Designing a nanobody against a HEAT repeat domain-containing protein

This site on a HEAT repeat domain-containing protein from Planctomycetota posed two chemical problems at once. One part was a largely nonpolar patch of proline, alanine, methionine and aromatic side chains, while the other was rich in arginine. A nanobody had to cover the first and accommodate the positive charge of the second. All structures were computed, and the binding changes came from a model's assessment of each interface, with nothing measured.

Target sequence: MARRSFLLLLATFALLGGALSCRKPTSEVRAELVSGTPTQQARAAVRLAGRQDVESVPDLIRLLDDQDPAVRMYAIMALQDLTGRTYGYKFYASEQERAAAIQRWREALRRGEIPAAVRQEGV

Starting nanobody: QVQLVESGGGLVQTGGSLRLSCAASGRIDDNWEMGWFRQAPGKEREFVSSIFLLFGFTFYANSVKGRFTISRDNAKNTVYLQMNSLKAEDTAVYYCAAVSLLDDDDEGPDGYKYWGQGTQVTVSS

Modelled complex:
């Protein structure tokens, strides 16, 4: 008589393993942006832009120098979504042209010309 | 809602070729990523290849680079995995997976929300 209850628990356990869906914490998405695989970095860039996470701007600027053109492309798309700027960066351009655009990004960040990261909730 | 159906698995000799297909039912657009995973008996599932549909960027595990090619048929809602120079180590169940990049909910295993049932590939000498 009790054996059917045991089988139901096993079936429930299998379904839970495949069905759980929760929004990943922003800090975990930022970690994937910094140290993930190219696929994880591309996904993280899209998600952080969709969350309007301006704290990610410095890390996204660093990814404009990535060797993988997909990572570069999603990084500039996220930066454009977050800031409204490209500073002339094109992910498919030569290394020299990309470096010049990245320097413009870094200077803009240093001068406070793009949104600064917000670390605390506040008025 | 998306459902994925793999086909094209089978038995093939070492050095042979096979082409897997993944047909998607439902709406898939440029904001999606599709990929292939595989699982050999007693091993963890591992990434094989993926394609980002917006510009067709492709990614490969190191173990399959130069031998496998992922592609999309834009006229059909279908992604392919061309597997050449097959080795015994390629024997596994191959799974198709998909996710919308705009979907900000916690994703399923390995970051993919939709999974097929798998297709067996067996490489024998």
């Amino acid at each position: 008589m009790a054996r059917r209850s045991f089988l139901l628990l096993l079936a429930t356990f299998a379904l839970l393993g495949g069905a759980l869906s929760c929004r990943k914490p922003t800090s975990e998405v930022r970690a994937e942006l910094v140290s993930g695989t190219p696929t994880q970095q591309a996904r993280a860039a899209v998600r952080l832009a969709g969350r309007q996470d301006v704290e990610s701007v410095p890390d996204l600027i660093r990814l404009l120098d990535d060797q993988d053109p997909a990572v570069r492309m999603y990084a500039i798309m996220a930066l454009q979504d977050l800031t409204g700027r490209t500073y002339g960066y094109k992910f498919y351009a030569s290394e020299q042209e990309r470096a010049a655009a990245i320097q413009r990004w870094r200077e803009a960040l240093r001068r406070g010309e793009i949104p600064a990261a917000v670390r605390q909730e506040g008025v | 809602q998306v459902q994925l159906v793999e086909s094209g698995g089978g038995l093939v000799q070492t050095g042979g070729s096979l082409r897997l297909s993944c047909a998607a039912s439902g709406r898939i657009d440029d904001n999606w990523e599709m990929g292939w995973f595989r699982q050999a008996p007693g091993k963890e599932r591992e990434f094989v290849s993926s394609i980002f549909l917006l510009f067709g960027f492709t990614f490969y595990a190191n173990s399959v680079k130069g031998r496998f090619t992922i592609s999309r048929d834009n006229a059909k809602n279908t992604v392919y995995l061309q597997m050449n120079s097959l080795k015994a180590e390629d024997t596994a169940v191959y799974y198709c997976a998909a996710v919308s990049l705009l979907d900000d909910d916690d994703e399923g295993p390995d970051g993919y929300k939709y999974w097929g049932q798998g297709t067996q590939v067996t490489v024998s000498s």

Numbering ran sequentially along each chain, without an antibody scheme. At the start, the binder's CDR2 loop laid Phe52, Leu54, Phe55, Phe57 and Phe59 over the nonpolar patch. Glu33 in CDR1 formed a salt bridge with target Arg43. In CDR3, Asp104 paired with target Arg23, Arg47 and Arg51, and binder Glu107 also paired with Arg47. Each variant was made from the incumbent, meaning the best design up to that point.

The first variant combined Phe57Trp in CDR2 with Asp110Glu in CDR3, and predicted affinity increased. Trp57 rested against target Pro69, Ala70, Met73 and Phe91, as the phenylalanine had, and Glu110 kept a backbone hydrogen bond to target Arg43. Elsewhere, hydrogen bonds to target Thr39 and Arg47 appeared, one to Cys22 disappeared, and binder Leu101 left target Tyr74. The larger indole may have covered the patch better, although neither substitution was tested alone. Both were carried forward.

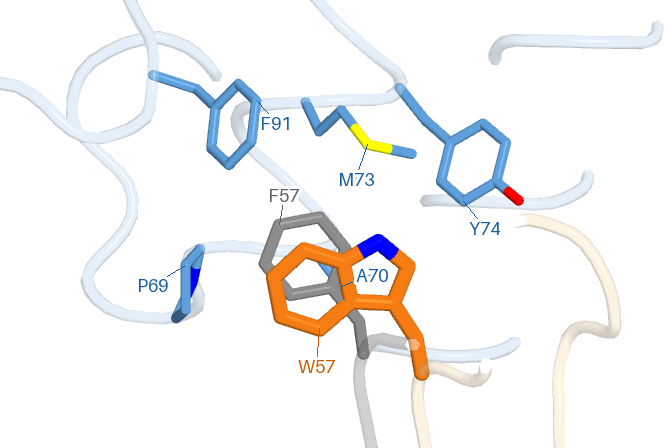
Phe57Trp is shown with target Pro69, Ala70, Met73 and Phe91, the old side chain in gray, the new one in orange and the target residues in blue. These views use one predicted model apiece and draw its polar contacts as dashes; a bond that most other predictions lack is treated as absent in the text.

Phe55Leu with Phe59Glu, both in CDR2, had a strongly negative predicted effect. In the incumbent, Phe55 lay against target Met73, and Phe59 against target Pro38 and Ala70. The variant could not be placed reliably, so its contacts were unknown. Removing both rings and bringing a charge to a nonpolar surface was a plausible cause.

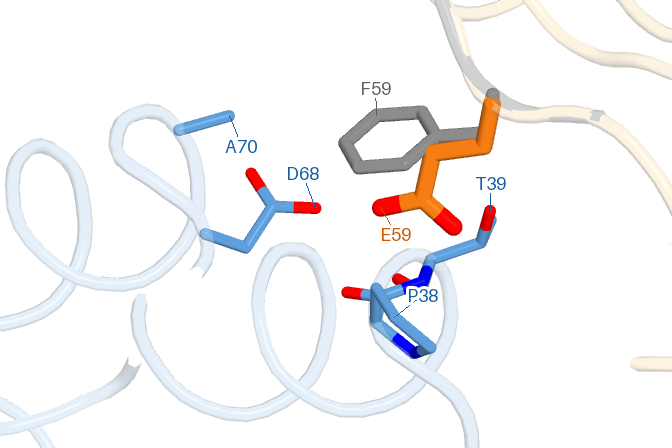
Phe59Glu is overlaid on the incumbent's pose beside target Pro38, Thr39, Asp68 and Ala70.

Predicted affinity decreased sharply with the CDR3 pair Asp103Glu and Gly111Tyr. Asp103 had made a backbone hydrogen bond to target Arg47, while Gly111 had only grazed target Arg43. No dependable complex emerged. The loop may have lacked room for tyrosine, but the longer acid could also have contributed.

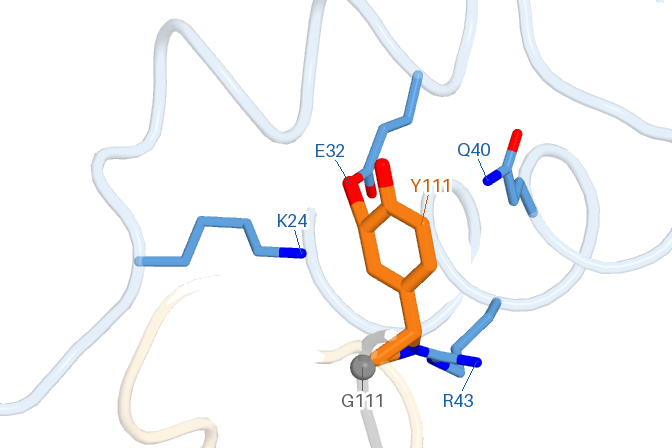
Gly111Tyr appears with target Lys24, Glu32, Gln40 and Arg43.

Asp106Gly, alone in CDR3, increased predicted affinity. The aspartate had made only glancing contact with target Cys22 and Arg23, and glycine brushed those residues and Ser21. The clearer changes lay elsewhere: binder Phe59 reached target Thr39, binder Leu101 returned to target Tyr74, and binder Tyr112 hydrogen bonded to target Arg43, while the recently gained hydrogen bonds to Thr39 and Arg47 were lost. Trading an acid that formed no salt bridge with the target for a flexible glycine may have let the loop settle better. This variant became the incumbent.

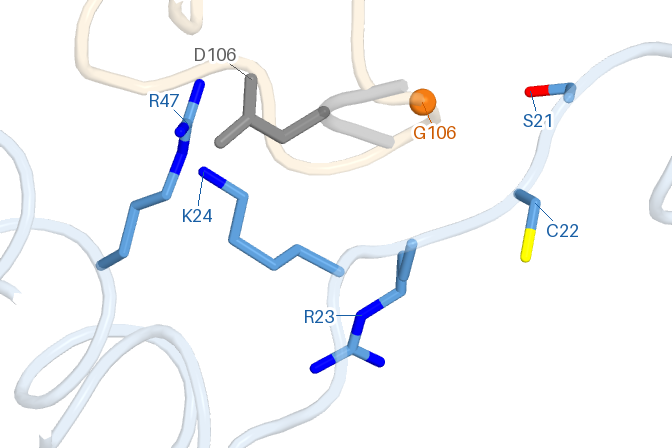
Asp106Gly is drawn with target Ser21, Cys22, Arg23, Lys24 and Arg47.

For Val99Leu with Asp104Arg, both in CDR3, the predicted effect was strongly negative. Val99 had lightly touched target Arg43 and Arg47, whereas Asp104 had formed salt bridges with target Arg23, Arg47 and Arg51. The variant had no trustworthy binding geometry. Placing a positive charge among arginines was the likelier problem, though the leucine's share was unknown.

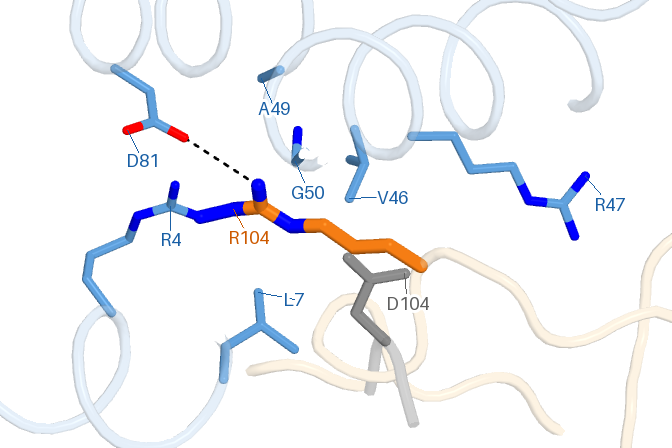
Asp104Arg is shown with target residues including Val46, Arg47, Gly50 and Asp81.

Asp104Trp on its own also caused a large decrease in predicted affinity. The aspartate's salt bridges could no longer form, and the nanobody's position became uncertain. Tryptophan can stack against arginine, but here that apparently could not replace a compact negative charge.

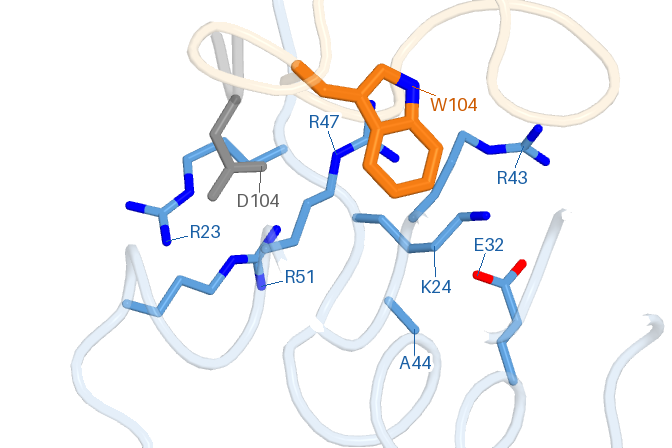
Asp104Trp is laid onto the incumbent's pose among target residues including Arg23, Arg47 and Arg51.

Back in CDR2, Phe55Trp and Trp57Asp together decreased predicted affinity substantially. Trp55 kept the contact with target Met73 and added Met77. Asp57 touched target Met73 and hydrogen bonded to Tyr74, but gave up the indole's contacts with Pro69, Ala70 and Phe91. Binder Leu101 also came away from target Tyr74. The new contacts probably could not repay the cost of uncovering nonpolar surface and putting a carboxylate beside it.

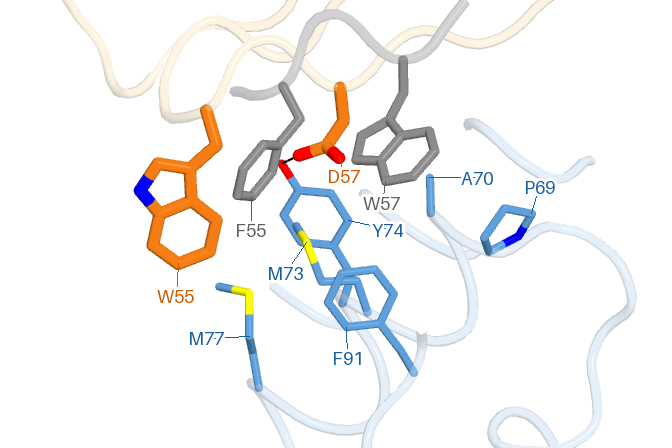
Trp57Asp and Phe55Trp appear with target Pro69, Ala70, Met73, Tyr74, Met77 and Phe91.

The predicted effect of Asp104Leu with Tyr112Asp, both in CDR3, was strongly negative. Leucine could not reproduce the salt bridges of Asp104, and the tyrosine that had hydrogen bonded to target Arg43 was gone too. No reliable arrangement was found. Since the loop's net charge was unchanged, the result suggested that overall acidity alone was not enough.

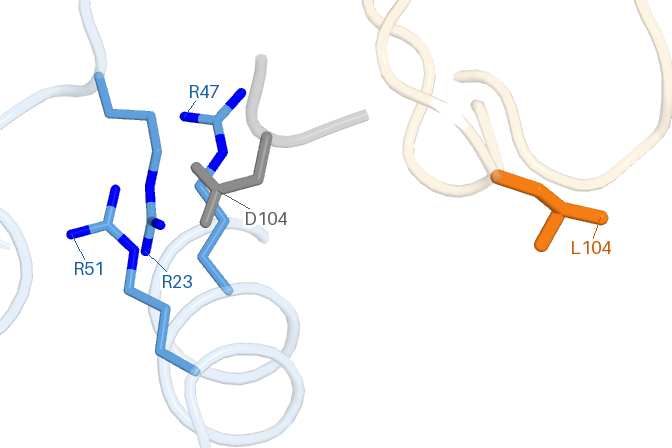
Asp104Leu is superimposed on the incumbent's pose with target Arg23, Arg47 and Arg51.

With Asp105Trp and Tyr112Met, also in CDR3, predicted affinity increased greatly. Asp105 had scarcely reached target Arg23, whereas Trp105 packed against it. Met112 lost the tyrosine's hydrogen bond and only skimmed target Arg43, and binder Leu101 gained a backbone hydrogen bond to target Arg47. An indole suits both the flat charged group and the aliphatic stem of arginine, so it may have added packing while the neighbouring Asp104 supplied the charge. The contributions were not separated, and both substitutions entered the incumbent.

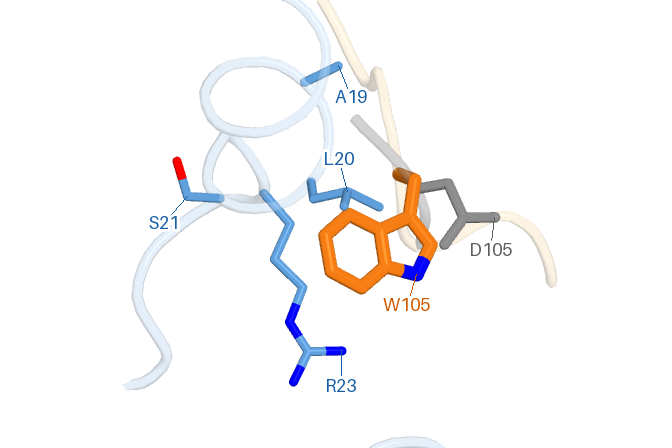
Asp105Trp is shown beside target Ala19, Leu20, Ser21 and Arg23.

Asp104Glu alone decreased predicted affinity. Glutamate lay against target Arg23 and Arg47 but kept a salt bridge only with Arg51. Farther away, binder Trp57 gained target Tyr74, while binder Leu54, Phe55 and Leu101 lost target Met77, Phe91 and Val46, respectively. The charge was the same, so the extra methylene probably put the carboxylate out of register with the arginines.

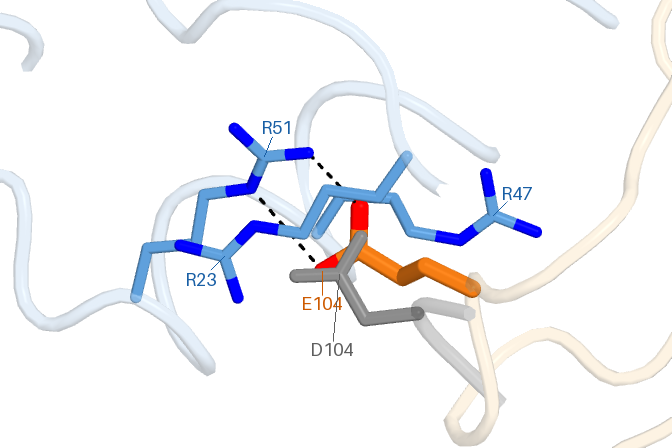
Asp104Glu is drawn among target Arg23, Arg47 and Arg51.

Combining Asp104Glu with nearby Leu102Arg likewise had a negative predicted effect. Leu102 had been in marginal contact with target Val46 and Arg47, and the arginine found no consistent partner. Glu104 now paired with target Arg47 and Arg51, but still made no salt bridge to Arg23. Some packing on the nonpolar patch was again lost, consistent with the longer acid fitting less well.

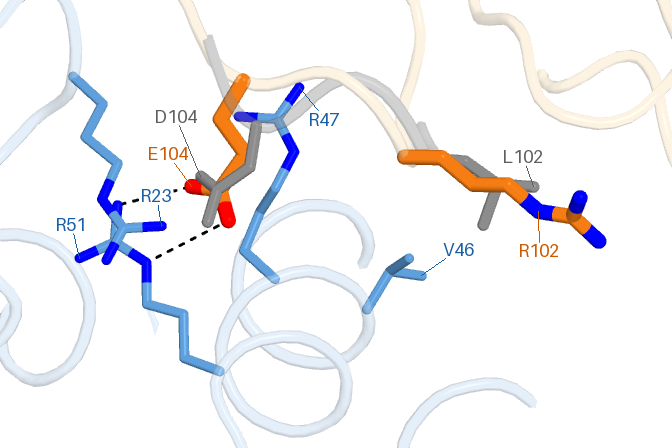
Asp104Glu and Leu102Arg appear with target Arg23, Val46, Arg47 and Arg51.

A large decrease in predicted affinity followed the single CDR2 substitution Phe59Ser. The ring had covered target Pro38, Thr39 and Ala70, and without it the complex could not be modelled with confidence. Serine was presumably too small and polar to cover that surface.

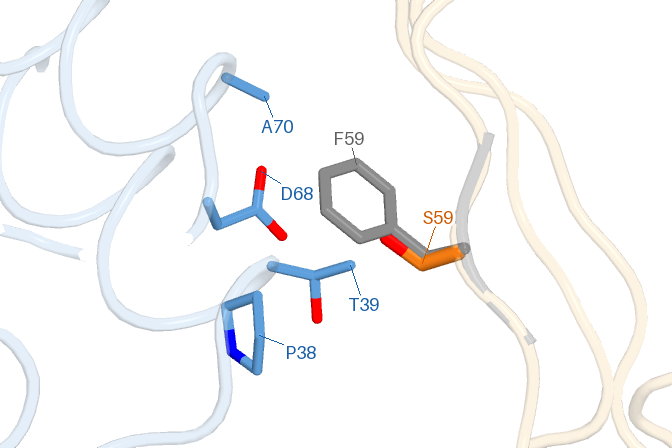
Phe59Ser is placed on the incumbent's pose near target Pro38, Thr39, Asp68 and Ala70.

Phe55Ile in CDR2 and Leu101Tyr in CDR3 gave a strongly negative predicted effect. In this incumbent, Phe55 contacted target Met73 and Phe91, while Leu101 nestled against target Arg43, Val46 and Tyr74 and made its backbone hydrogen bond to Arg47. The variant's binding mode was unresolved. Tyrosine may have crowded the leucine's space, isoleucine may have covered less than the ring, or both.

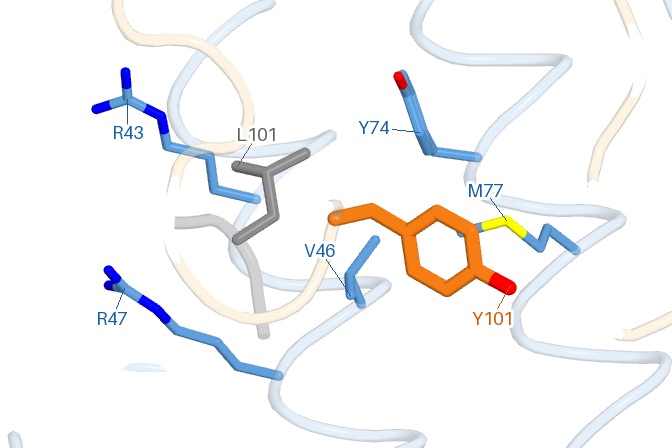
Leu101Tyr is shown with target Arg43, Val46, Arg47, Tyr74 and Met77.

When Phe59Tyr in CDR2 was paired with Trp105Thr in CDR3, predicted affinity decreased steeply. Tyr59 retained target Pro38 and Thr39 and hydrogen bonded to Asp68, but lost Ala70. Thr105 hardly met target Arg23, where the indole had packed. Binder Leu54 also left target Met77, and binder Leu101 lost its hydrogen bond to target Arg47. The new polar contact apparently did not offset these losses, though either substitution could have dominated.

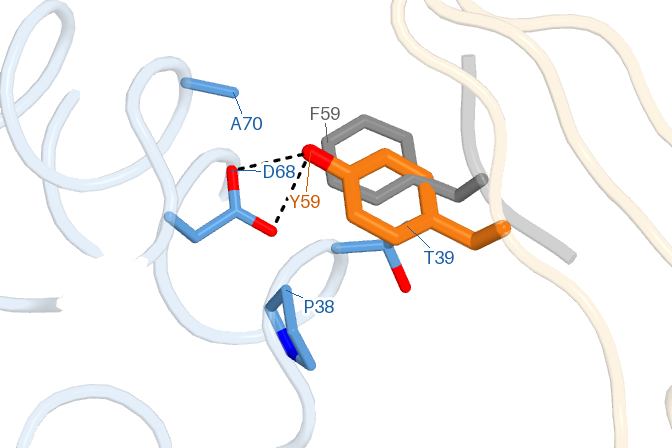
Phe59Tyr is drawn beside target Pro38, Thr39, Asp68 and Ala70.

Phe55Ile returned alongside Leu102Gly in CDR3, and the predicted effect was again strongly negative. Ile55 kept target Met73 but lost Phe91, while Gly102 retained only a faint contact with target Arg47. These modest changes did not fully explain so large an effect. Glycine might also have loosened the loop.

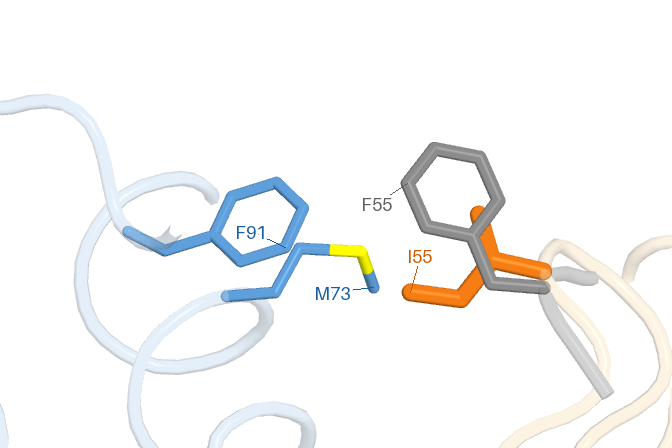
Phe55Ile appears with target Met73 and Phe91.

Predicted affinity decreased greatly for Phe59Val in CDR2 with Ser100Asp in CDR3. Valine held on to target Thr39 but fell short of Pro38 and Ala70, and binder Phe55 lost target Phe91. Ser100 had grazed target Arg47, yet the aspartate made no lasting contact. It seemed that a small hydrophobic residue lacked the ring's reach, and that the added acid offered nothing in return.

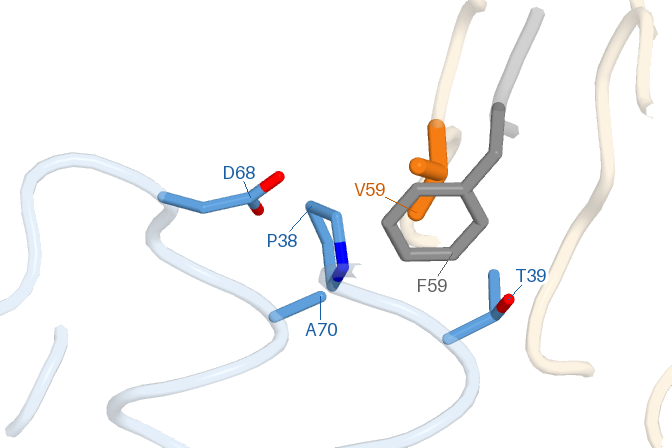
Phe59Val is shown with target Pro38, Thr39, Asp68 and Ala70.

The CDR3 substitutions Asp104Pro and Gly111Pro had a large negative predicted effect. They removed the carboxylate that paired with the target's arginine cluster and the glycine near target Arg43, leaving no credible placement. Proline's restricted backbone may have compounded the loss of charge.

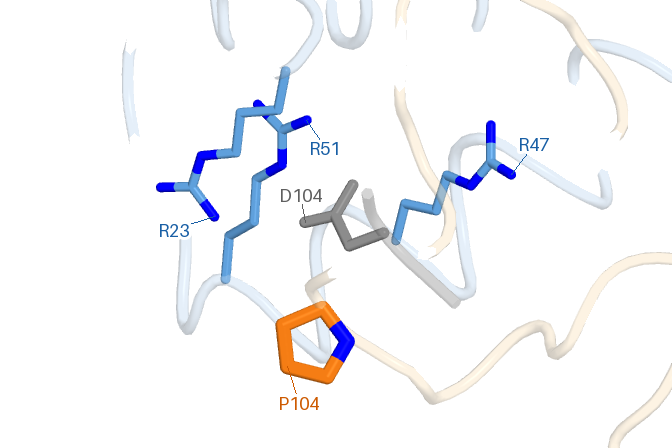
Asp104Pro is drawn with target Arg23, Arg47 and Arg51.

Asp104Leu with Glu107Asp, in the same loop, sharply decreased predicted affinity. Asp104 had engaged target Arg23, Arg47 and Arg51, and Glu107 had formed salt bridges with target Lys24 and Arg47. The resulting complex was too uncertain to interpret. Losing Asp104 could have been sufficient, so the effect of shortening Glu107 remained open.

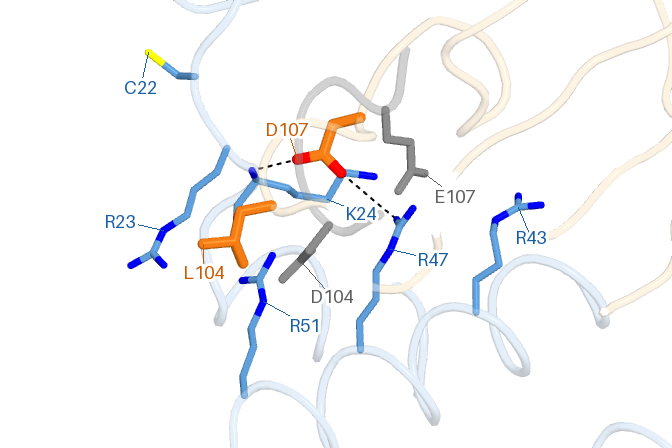
Asp104Leu and Glu107Asp appear with target residues including Arg23, Lys24, Arg47 and Arg51.

The best design overall was therefore the incumbent carrying Phe57Trp, Asp105Trp, Asp106Gly, Asp110Glu and Tyr112Met. Its predicted affinity was much higher than that of the starting nanobody, and its interface was modelled with confidence.

Final nanobody: QVQLVESGGGLVQTGGSLRLSCAASGRIDDNWEMGWFRQAPGKEREFVSSIFLLFGWTFYANSVKGRFTISRDNAKNTVYLQMNSLKAEDTAVYYCAAVSLLDDWGEGPEGMKYWGQGTQVTVSS

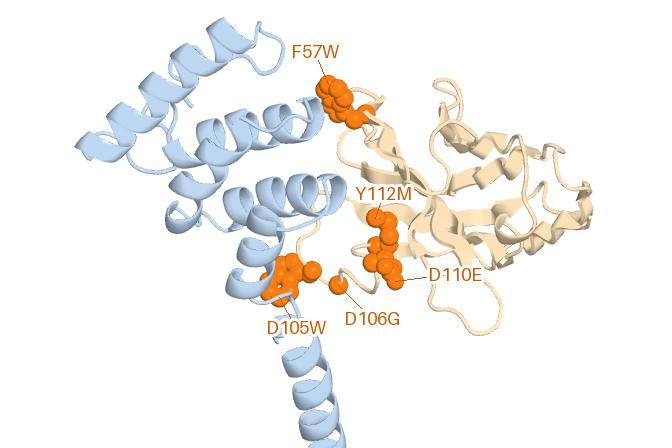
The whole final complex is shown with the target in pale blue, the binder in pale orange and the side chains that differ from the start as orange spheres.

On the nonpolar patch, the predictions favored broad aromatic coverage from CDR2. Binder Phe59 covered target Pro38, Thr39 and Ala70, binder Trp57 covered target Pro69, Ala70, Met73 and Phe91, and binder Phe55 shared the last two. Binder Phe52, Leu54 and Leu101 completed the packing. Every variant that put a smaller or charged residue at binder position 55, 57 or 59 fared far worse, although only position 59 was tested alone.

On the basic side, the predictions favored precisely placed acids, above all binder Asp104 among target Arg23, Arg47 and Arg51, where even glutamate did worse. Binder Glu33 and Glu107 supplied further salt bridges, and the best design added a tryptophan at 105 against target Arg23 and a glycine at 106. The changes to avoid were replacing Asp104, shrinking the CDR2 rings, and adding negative charge where it had no positive partner.